# A minibinder interface on a Paraburkholderia XAC2610-related protein

The target was an XAC2610-related protein from Paraburkholderia, of which the sequence used may represent a single domain. The site lay mainly on its β-strands, with contributions from adjoining loops and a helical segment.

Target sequence: MRKVTICFVAMLVFHVGGAWCDEVLIKPDISIEGRNLLVKNPKGVEQIISLDHNISLSDVTLESLTFNKFADIKVLDTEGASQKLYKVYLYRPTDGMYVYSKELSDVPCLQVDGKRKELVGACFHESACENWVERYKVTNLGKLSLVEQSGTYCDPTGQTYSYTDKFRNGKKISSTVKPSQ

Starting sequence of the 93-residue minibinder: NEEIEELEEQLEEVKEDIEEIIENIGGNESKAIKLRNIFIGNPELQTIKLKLTKLLKKTDDPEEKEILEELIISALIQEAILKKLKKEIKEQE

The predicted pose of the binder on its target:
């Protein structure tokens, strides 16, 4: 489904009824030749990113992983039964290159939560009632900080529980468990 | 090789976490809390297994393949331990 962007005038608009618009993401031009991702950045700098396997355009996602106006490149690399790994290339404004990020590439099922400005990963589903997710803050340079682990599980009687653990500076600062339906 | 060493270290950390779960299995915590602790440990183990499997597919060096296979077996043993701990908690009165 295509995202519909609604843009309202935000500058001198009186606060009565005004709404904000999403900024347009600055994206590279992408094409594919076999194992090669041919990238032309917004300033016209050309780059070839070589993968170890054939890729298709549907394997490529252009989104901001560091929550700025520049798109980064996320390429599907490996797919398991319930998890995916991507190769992530972060836009570096200083030279216009897309730079491999091992730290973000190591996050299984890497997704963006734009509203919370968090990265989401670790989507494991052992059974219908057992799943989990991890949430991270990210710096401009792609450094991750774990902020939340949450999920569901079942006890031996089939009762489902949900949990949420929150973290700050690498330390668990709260932990909740409650029945879920 | 450097990546293999990182994964070996990560697996060792998970093993230590599982040892802590084992040490606390007989404690006074509720069954729900004990089960959550076991469940939280499993996702890290599954992530390590995925990364090891990916590396095994890409590695041509026979010595590295043997090391990766040993690490995968070690991860499977830890997974079996977690399943046994779930069963022990179910049997607690």
């Amino acid at each position: 489904m295509r995202k519909v962007t609604i843009c309202f005038v935000a500058m001198l608009v009186f606060h009565v009824g005004g709404a904000w618009c999403d900024e347009v993401l600055i994206k590279p031009d992408i094409s594919i030749e076999g194992r090669n991702l041919l990238v032309k950045n917004p300033k016209g700098v050309e780059q070839i990113i070589s993968l170890d396997h054939n890729i298709s355009l549907s394997d490529v996602t252009l989104e901001s992983l560091t929550f700025n106006k520049f798109a980064d490149i996320k390429v599907l690399d490996t797919e398991g039964a319930s998890q995916k790994l991507y190769k992530v290339y972060l836009y570096r404004p200083t030279d216009g290159m897309y730079v491999y990020s091992k730290e973000l590439s190591d996050v299984p099922c890497l997704q963006v939560d734009g509203k919370r400005k968090e990265l989401v990963g670790a989507c494991f589903h052992e059974s219908a009632c057992e799943n989990w997710v991890e949430r991270y803050k990210v710096t401009n340079l792609g450094k991750l900080s774990l902020v939340e682990q949450s999920g569901t599980y079942c006890d031996p009687t089939g009762q489902t529980y949900s949990y949420t653990d929150k973290f700050r500076n690498g330390k668990k600062i709260s932990s909740t468990v409650k029945p879920s339906q | 090789n450097e990546e293999i060493e990182e994964l070996e270290e990560q697996l060792e950390e998970v093993k230590e976490d599982i040892e802590e779960i084992i040490e606390n299995i007989g404690g006074n915590e509720s069954k729900a809390i004990k089960l959550r602790n076991i469940f939280i440990g499993n996702p890290e183990l599954q992530t390590i297994k995925l990364k090891l499997t990916k590396l095994l597919k890409k590695t041509d060096d026979p010595e590295e393949k043997e090391i990766l296979e040993e690490l995968i077996i070690s991860a499977l043993i830890q997974e079996a331990i977690l399943k046994k701990l779930k069963k022990e908690i179910k049997e607690q009165e």

All structures and outcomes below were computed by a prediction model, not measured, and real binding may differ.

In the starting complex, binder helix 2 supplied most of the interface, running from Ala32, beside target Tyr153 and Tyr161, to Lys58, beside target Asp52. Binder Glu6 in helix 1 and Lys86 and Lys90 in helix 3 also touched the target. Each mutant was made from, and compared with, the best design up to that point, termed the baseline. All edits refer to the binder.

## The later turns of helix 2 and the following loop

With p.Lys51Tyr, the binder was predicted to rank below the baseline. Lys51 had rested against target Leu85 and formed a hydrogen bond to the backbone of target Asp106. The mutant could not be placed reliably on the target, so the tyrosine's contacts were unknown. A rigid ring may have been a poor substitute for a flexible chain with a charged tip. Lys51 was retained.

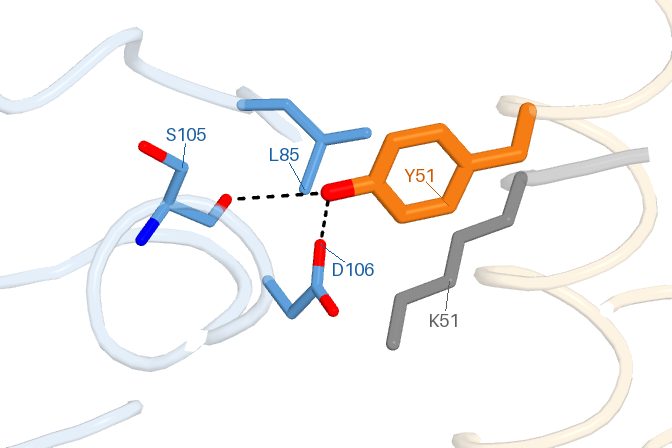
Close-up of p.Lys51Tyr, with the old side chain in gray, the new one in orange, and target Leu85, Ser105 and Asp106 in blue. Dashes in these pictures mark polar contacts in a single prediction; the discussion ignores those that don't recur across predictions.

When p.Gln46Asp was introduced, predicted binding declined. Gln46 had lain against target Phe124, whereas the mutant yielded no dependable binding geometry. Aspartate is shorter, charged and less favorable in a helix, any of which could have counted against it beside an aromatic ring. The edit was discarded.

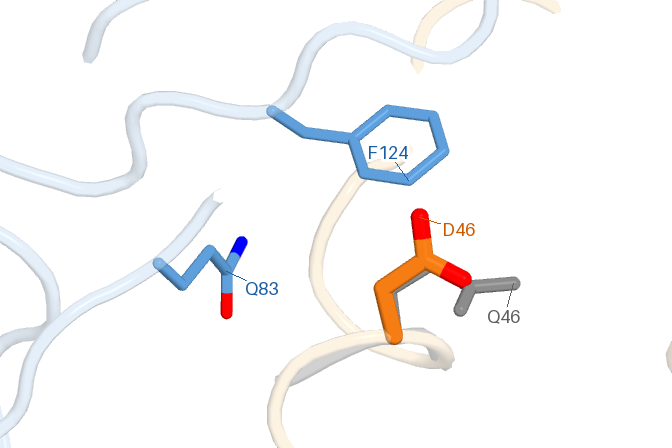
The p.Gln46Asp mutant laid onto the baseline pose, with target Gln83 and Phe124.

The combined effect of p.Gln46Ile and p.Lys54Pro was to reduce predicted binding. These edits replaced the glutamine next to target Phe124 and a lysine that had formed a salt bridge with target Asp77 and touched Thr78. The resulting placement was too uncertain to interpret. Proline lacks the backbone amide hydrogen that a helix uses and may have distorted helix 2, but its effect was not separated from that of the isoleucine. Neither edit was kept.

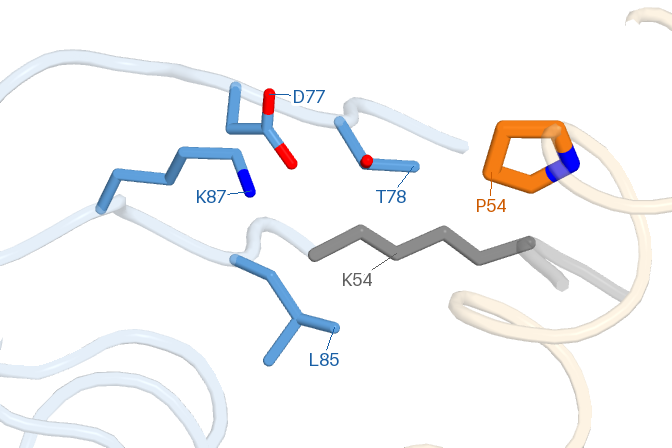
The p.Lys54Pro edit with target Asp77, Thr78, Leu85 and Lys87.

For p.Thr59Ser, the computed result was essentially no change from the baseline. Neither threonine nor serine made a persistent target contact from this loop position, consistent with the loss of a methyl group mattering little. Thr59 remained.

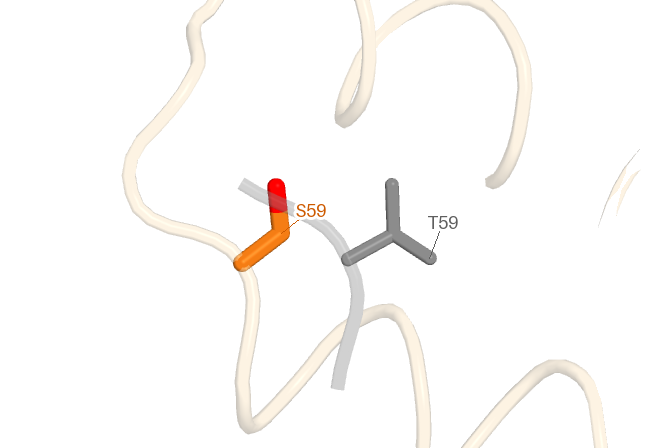
The p.Thr59Ser edit, with no target residue near enough to be drawn.

## Helices 2 and 3 along the target's strands

Under p.Lys86Gln, binding was predicted to be worse. Lys86 had formed salt bridges from helix 3 to target Glu126 and Glu130, and the mutant's position on the target was left unresolved. Neutral glutamine cannot form such ion pairs, which plausibly accounted for the decline. The lysine stayed.

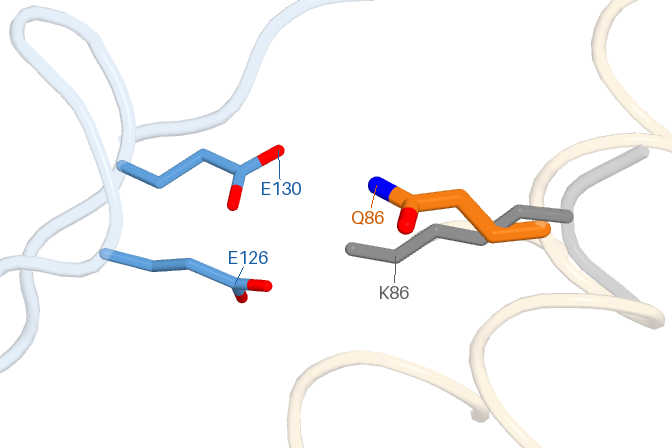
The p.Lys86Gln mutant superposed on the baseline pose, with target Glu126 and Glu130.

With p.Arg36Asn, the binder was expected to fall below the baseline. Arg36 had stretched across target Tyr153 and Tyr163, forming a salt bridge with Asp165 and a hydrogen bond with Ser175. No trustworthy contacts could be assigned to the asparagine. Being short and neutral, it probably could neither cover the rings nor pair with the carboxylate, and it was not adopted.

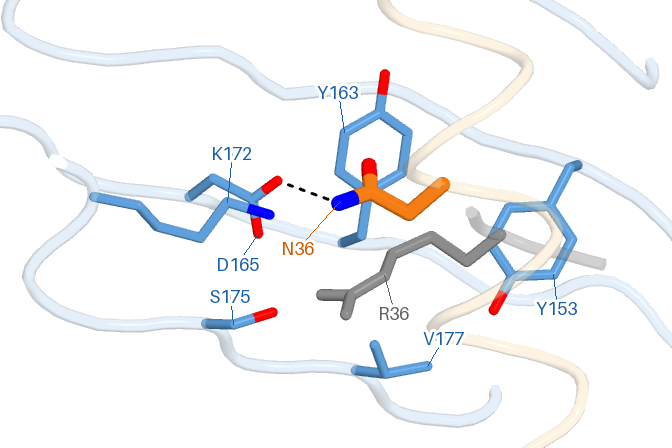
The p.Arg36Asn edit with target Tyr153, Tyr163, Asp165, Lys172, Ser175 and Val177.

When p.Pro43Lys was introduced, predicted binding improved greatly. Pro43 had touched only target Trp132. Lysine preserved that contact and added a salt bridge to target Glu134 and a backbone hydrogen bond with target Gln83, although binder Lys86 lost its salt bridge to target Glu126. The gain may have reflected both the new polar contacts and the removal of a proline from within helix 2. This mutant became the baseline.

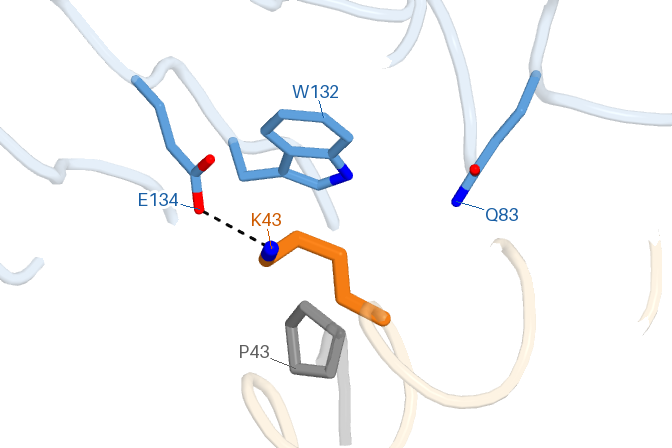
The p.Pro43Lys edit with target Gln83, Trp132 and Glu134.

The p.Lys54His edit did essentially nothing to modelled binding. In this baseline, Lys54 formed salt bridges with target Asp52 and Asp77, hydrogen-bonded to the Asp77 backbone and touched Thr78. Histidine gave up the salt bridges but hydrogen-bonded to Asp77 and lay against both Asp77 and Thr78, suggesting that a full positive charge was dispensable here. The baseline kept Lys54.

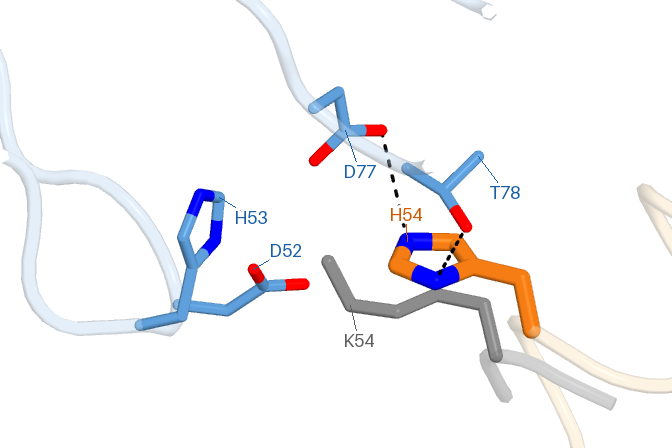
The p.Lys54His edit with target Asp52, His53, Asp77 and Thr78.

For p.Phe39Tyr, the prediction was a large regression from the baseline. Phe39 had nestled among target Glu130, Asn131, Trp132, Tyr153 and Tyr163. Tyrosine gained a hydrogen bond to the Asn131 backbone and kept the other contacts except that with Tyr153. Accommodating the hydroxyl may have shifted the ring or carried a desolvation cost, although the modest change in contacts did not fully explain so large a decline. Phe39 was retained.

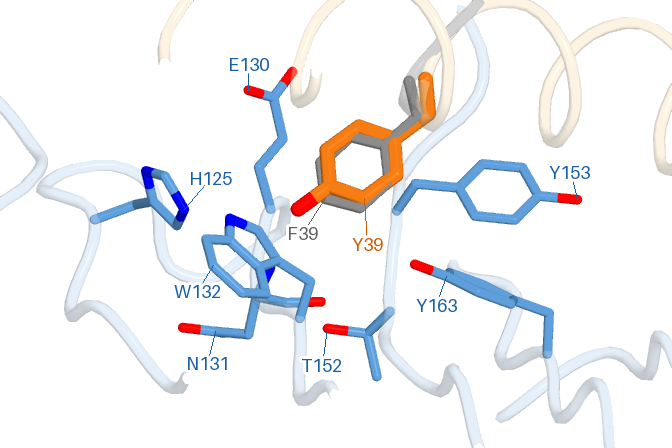
The p.Phe39Tyr edit with target His125, Glu130, Asn131, Trp132, Thr152, Tyr153 and Tyr163.

Under p.Leu35Tyr, computed binding was better. Leu35 had contacted target Tyr153 and Asp155, and tyrosine maintained these contacts while extending to target Pro156. Aromatic rings often stack favorably against proline, so the broader contact was a plausible source of the gain. The edit was carried forward alongside Lys43.

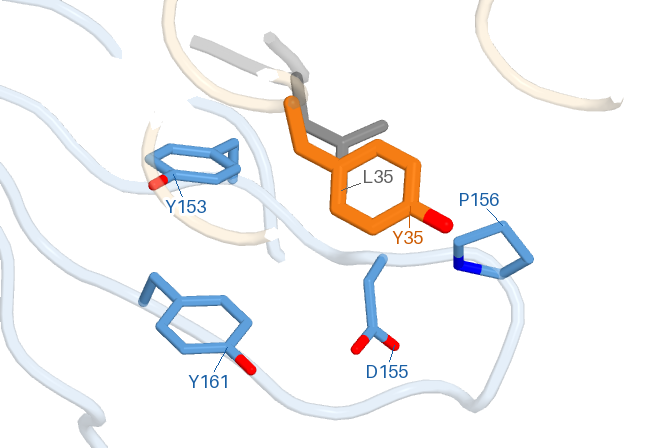
The p.Leu35Tyr edit with target Tyr153, Asp155, Pro156 and Tyr161.

## Charged side chains around the interface

With p.Lys51Glu and p.Lys86Ser together, the binder was predicted to rank below the baseline. Lys51 had touched target Leu85 and Asp106; glutamate still met Leu85 but brought a negative charge close to Asp106. Binder Lys86, which by then rested on target Pro156, gave way to a serine that only grazed it. Charge repulsion, reduced packing or both could have been responsible, and both edits were dropped.

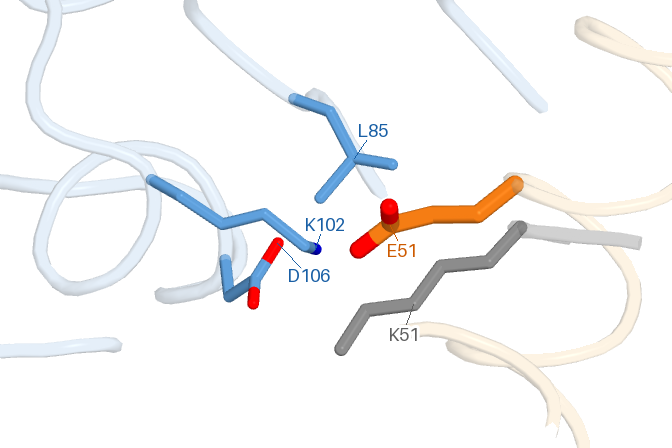
The p.Lys51Glu edit with target Leu85, Lys102 and Asp106.

When p.Lys58Arg and p.Lys90Tyr were introduced together, modelled binding improved. Arg58 preserved the lysine's salt bridge to target Asp52, lay against Asp52 and His53, and reached target Asp77 with a salt bridge and a hydrogen bond to its backbone. The broad guanidinium group seemed suited to spanning these carboxylates, even with target Lys87 still nearby. Tyr90 kept the contact with target Pro156 and added Thr157.

Elsewhere, binder Lys86 gained a hydrogen bond to the backbone of target Cys154 and a contact with Asp155, while binder Lys54 lost its salt bridge to target Asp52. Neither edit was tested alone, so the credit could not be divided. Both entered the baseline.

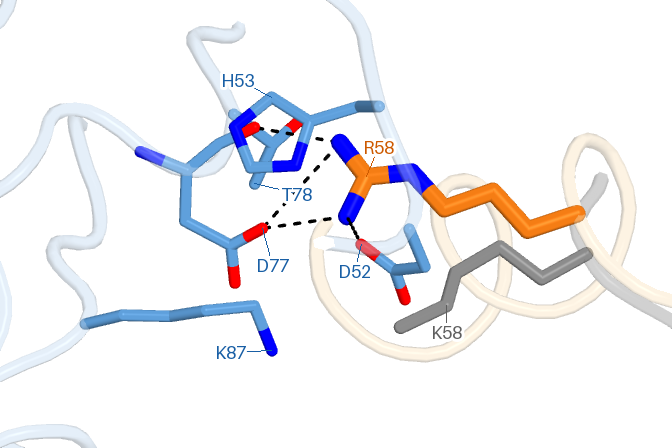
The p.Lys58Arg edit with target Asp52, His53, Asp77, Thr78 and Lys87.

The effect of p.Glu6Lys on predicted binding was negligible. Glu6 had formed a salt bridge from helix 1 to target Lys102, and the new lysine touched that residue despite their like charges. Tolerance of this reversal suggested that the ion pair contributed little, perhaps because water screened it. Glu6 was left in place.

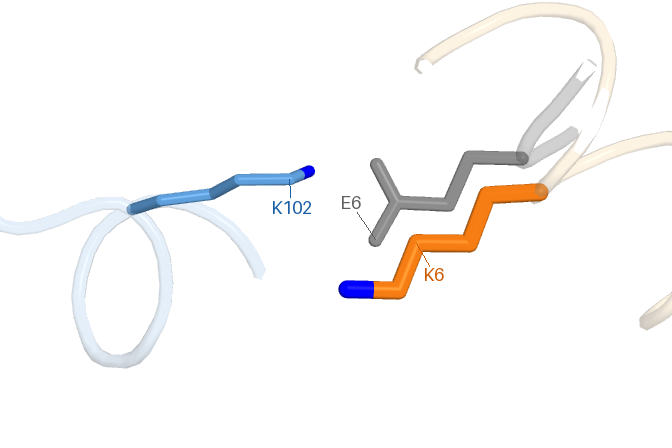
The p.Glu6Lys edit with target Lys102.

For p.Arg36Lys, the computed result was an improvement on the baseline. Lysine reproduced the arginine's packing against target Tyr153 and Tyr163, its salt bridge with Asp165 and its hydrogen bond with Ser175. It lost the contact with target Val177 and approached the like-charged target Lys172, so the contacts did not explain the gain. Taken with the earlier asparagine mutant, the result suggested that a long, positive side chain suited this position. The edit was adopted.

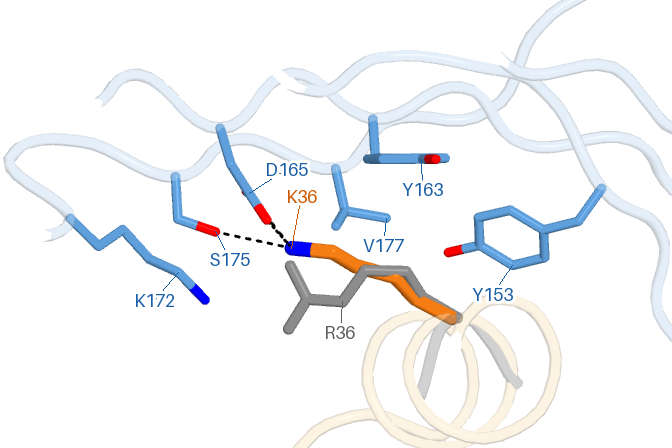
The p.Arg36Lys edit with target Tyr153, Tyr163, Asp165, Lys172, Ser175 and Val177.

Under p.Lys54Thr, predicted binding was largely unaffected. Threonine still touched target Thr78, but lacked both the lysine's salt bridge to target Asp77 and its like-charge approach to target Lys87, changes that may have offset each other. Binder Leu50 gained a contact with target Gly80, and binder Glu3 came near the like-charged target Asp52. Binder Arg58 lost its packing against Asp52 and its proximity to Lys87. As with histidine, the charge at position 54 appeared dispensable, and the baseline was unchanged.

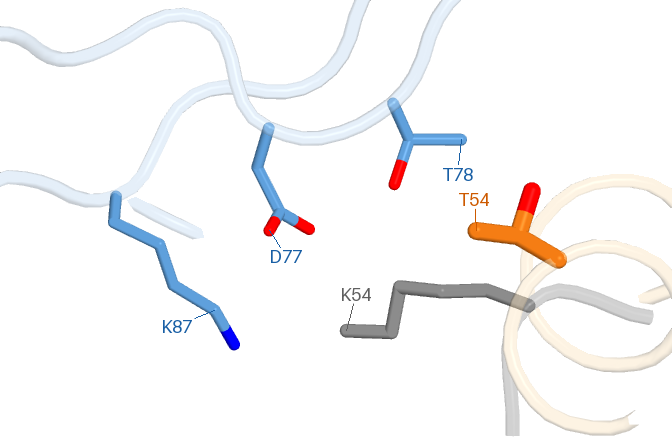
The p.Lys54Thr edit with target Asp77, Thr78 and Lys87.

## The interface as a whole

The best design carried p.Leu35Tyr, p.Arg36Lys, p.Pro43Lys, p.Lys58Arg and p.Lys90Tyr. It was predicted to be a far better binder than the starting design, and its interface was modelled with confidence.

Final sequence: NEEIEELEEQLEEVKEDIEEIIENIGGNESKAIKYKNIFIGNKELQTIKLKLTKLLKRTDDPEEKEILEELIISALIQEAILKKLKKEIYEQE

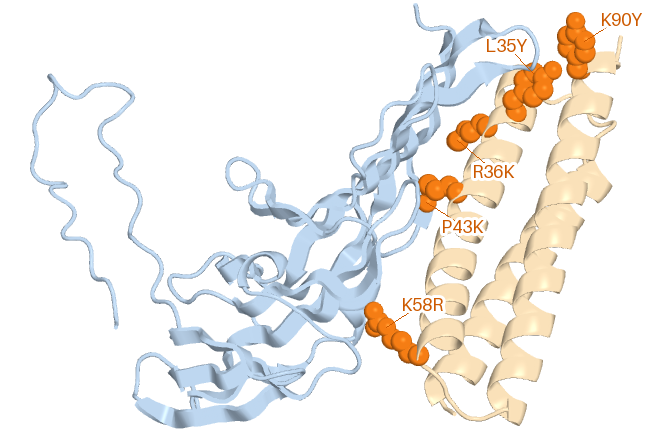
The whole final complex, with the target in pale blue, the binder in pale orange and the side chains that differ from the start as orange spheres.

The predictions favored a binder whose helix 2 covered the target's aromatic residues while presenting long, positive side chains to nearby carboxylates. Binder Lys36 lay over target Tyr153 and Tyr163 and paired with Asp165, and binder Lys43 did likewise with target Trp132 and Glu134. Farther along, binder Lys51 met target Leu85 and Asp106, and binder Arg58 spanned target Asp52 and Asp77. Phenylalanine was preferred at binder position 39 and tyrosine at 35. On helix 3, Lys86 and Tyr90 covered the region around target Pro156, although Tyr90 and Arg58 were supported only as a pair. Binder Ala32, Thr47 and Leu50 also made contacts but were never varied.

Binder positions 6 and 59 tolerated the edits tried, and position 54 accepted histidine or threonine. The predictions disfavored a ring hydroxyl at position 39 most strongly, along with asparagine at 36, aspartate at 46, tyrosine at 51 and glutamine at 86. Less directly, they argued against proline within helix 2 and against a negative charge at position 51, facing target Asp106.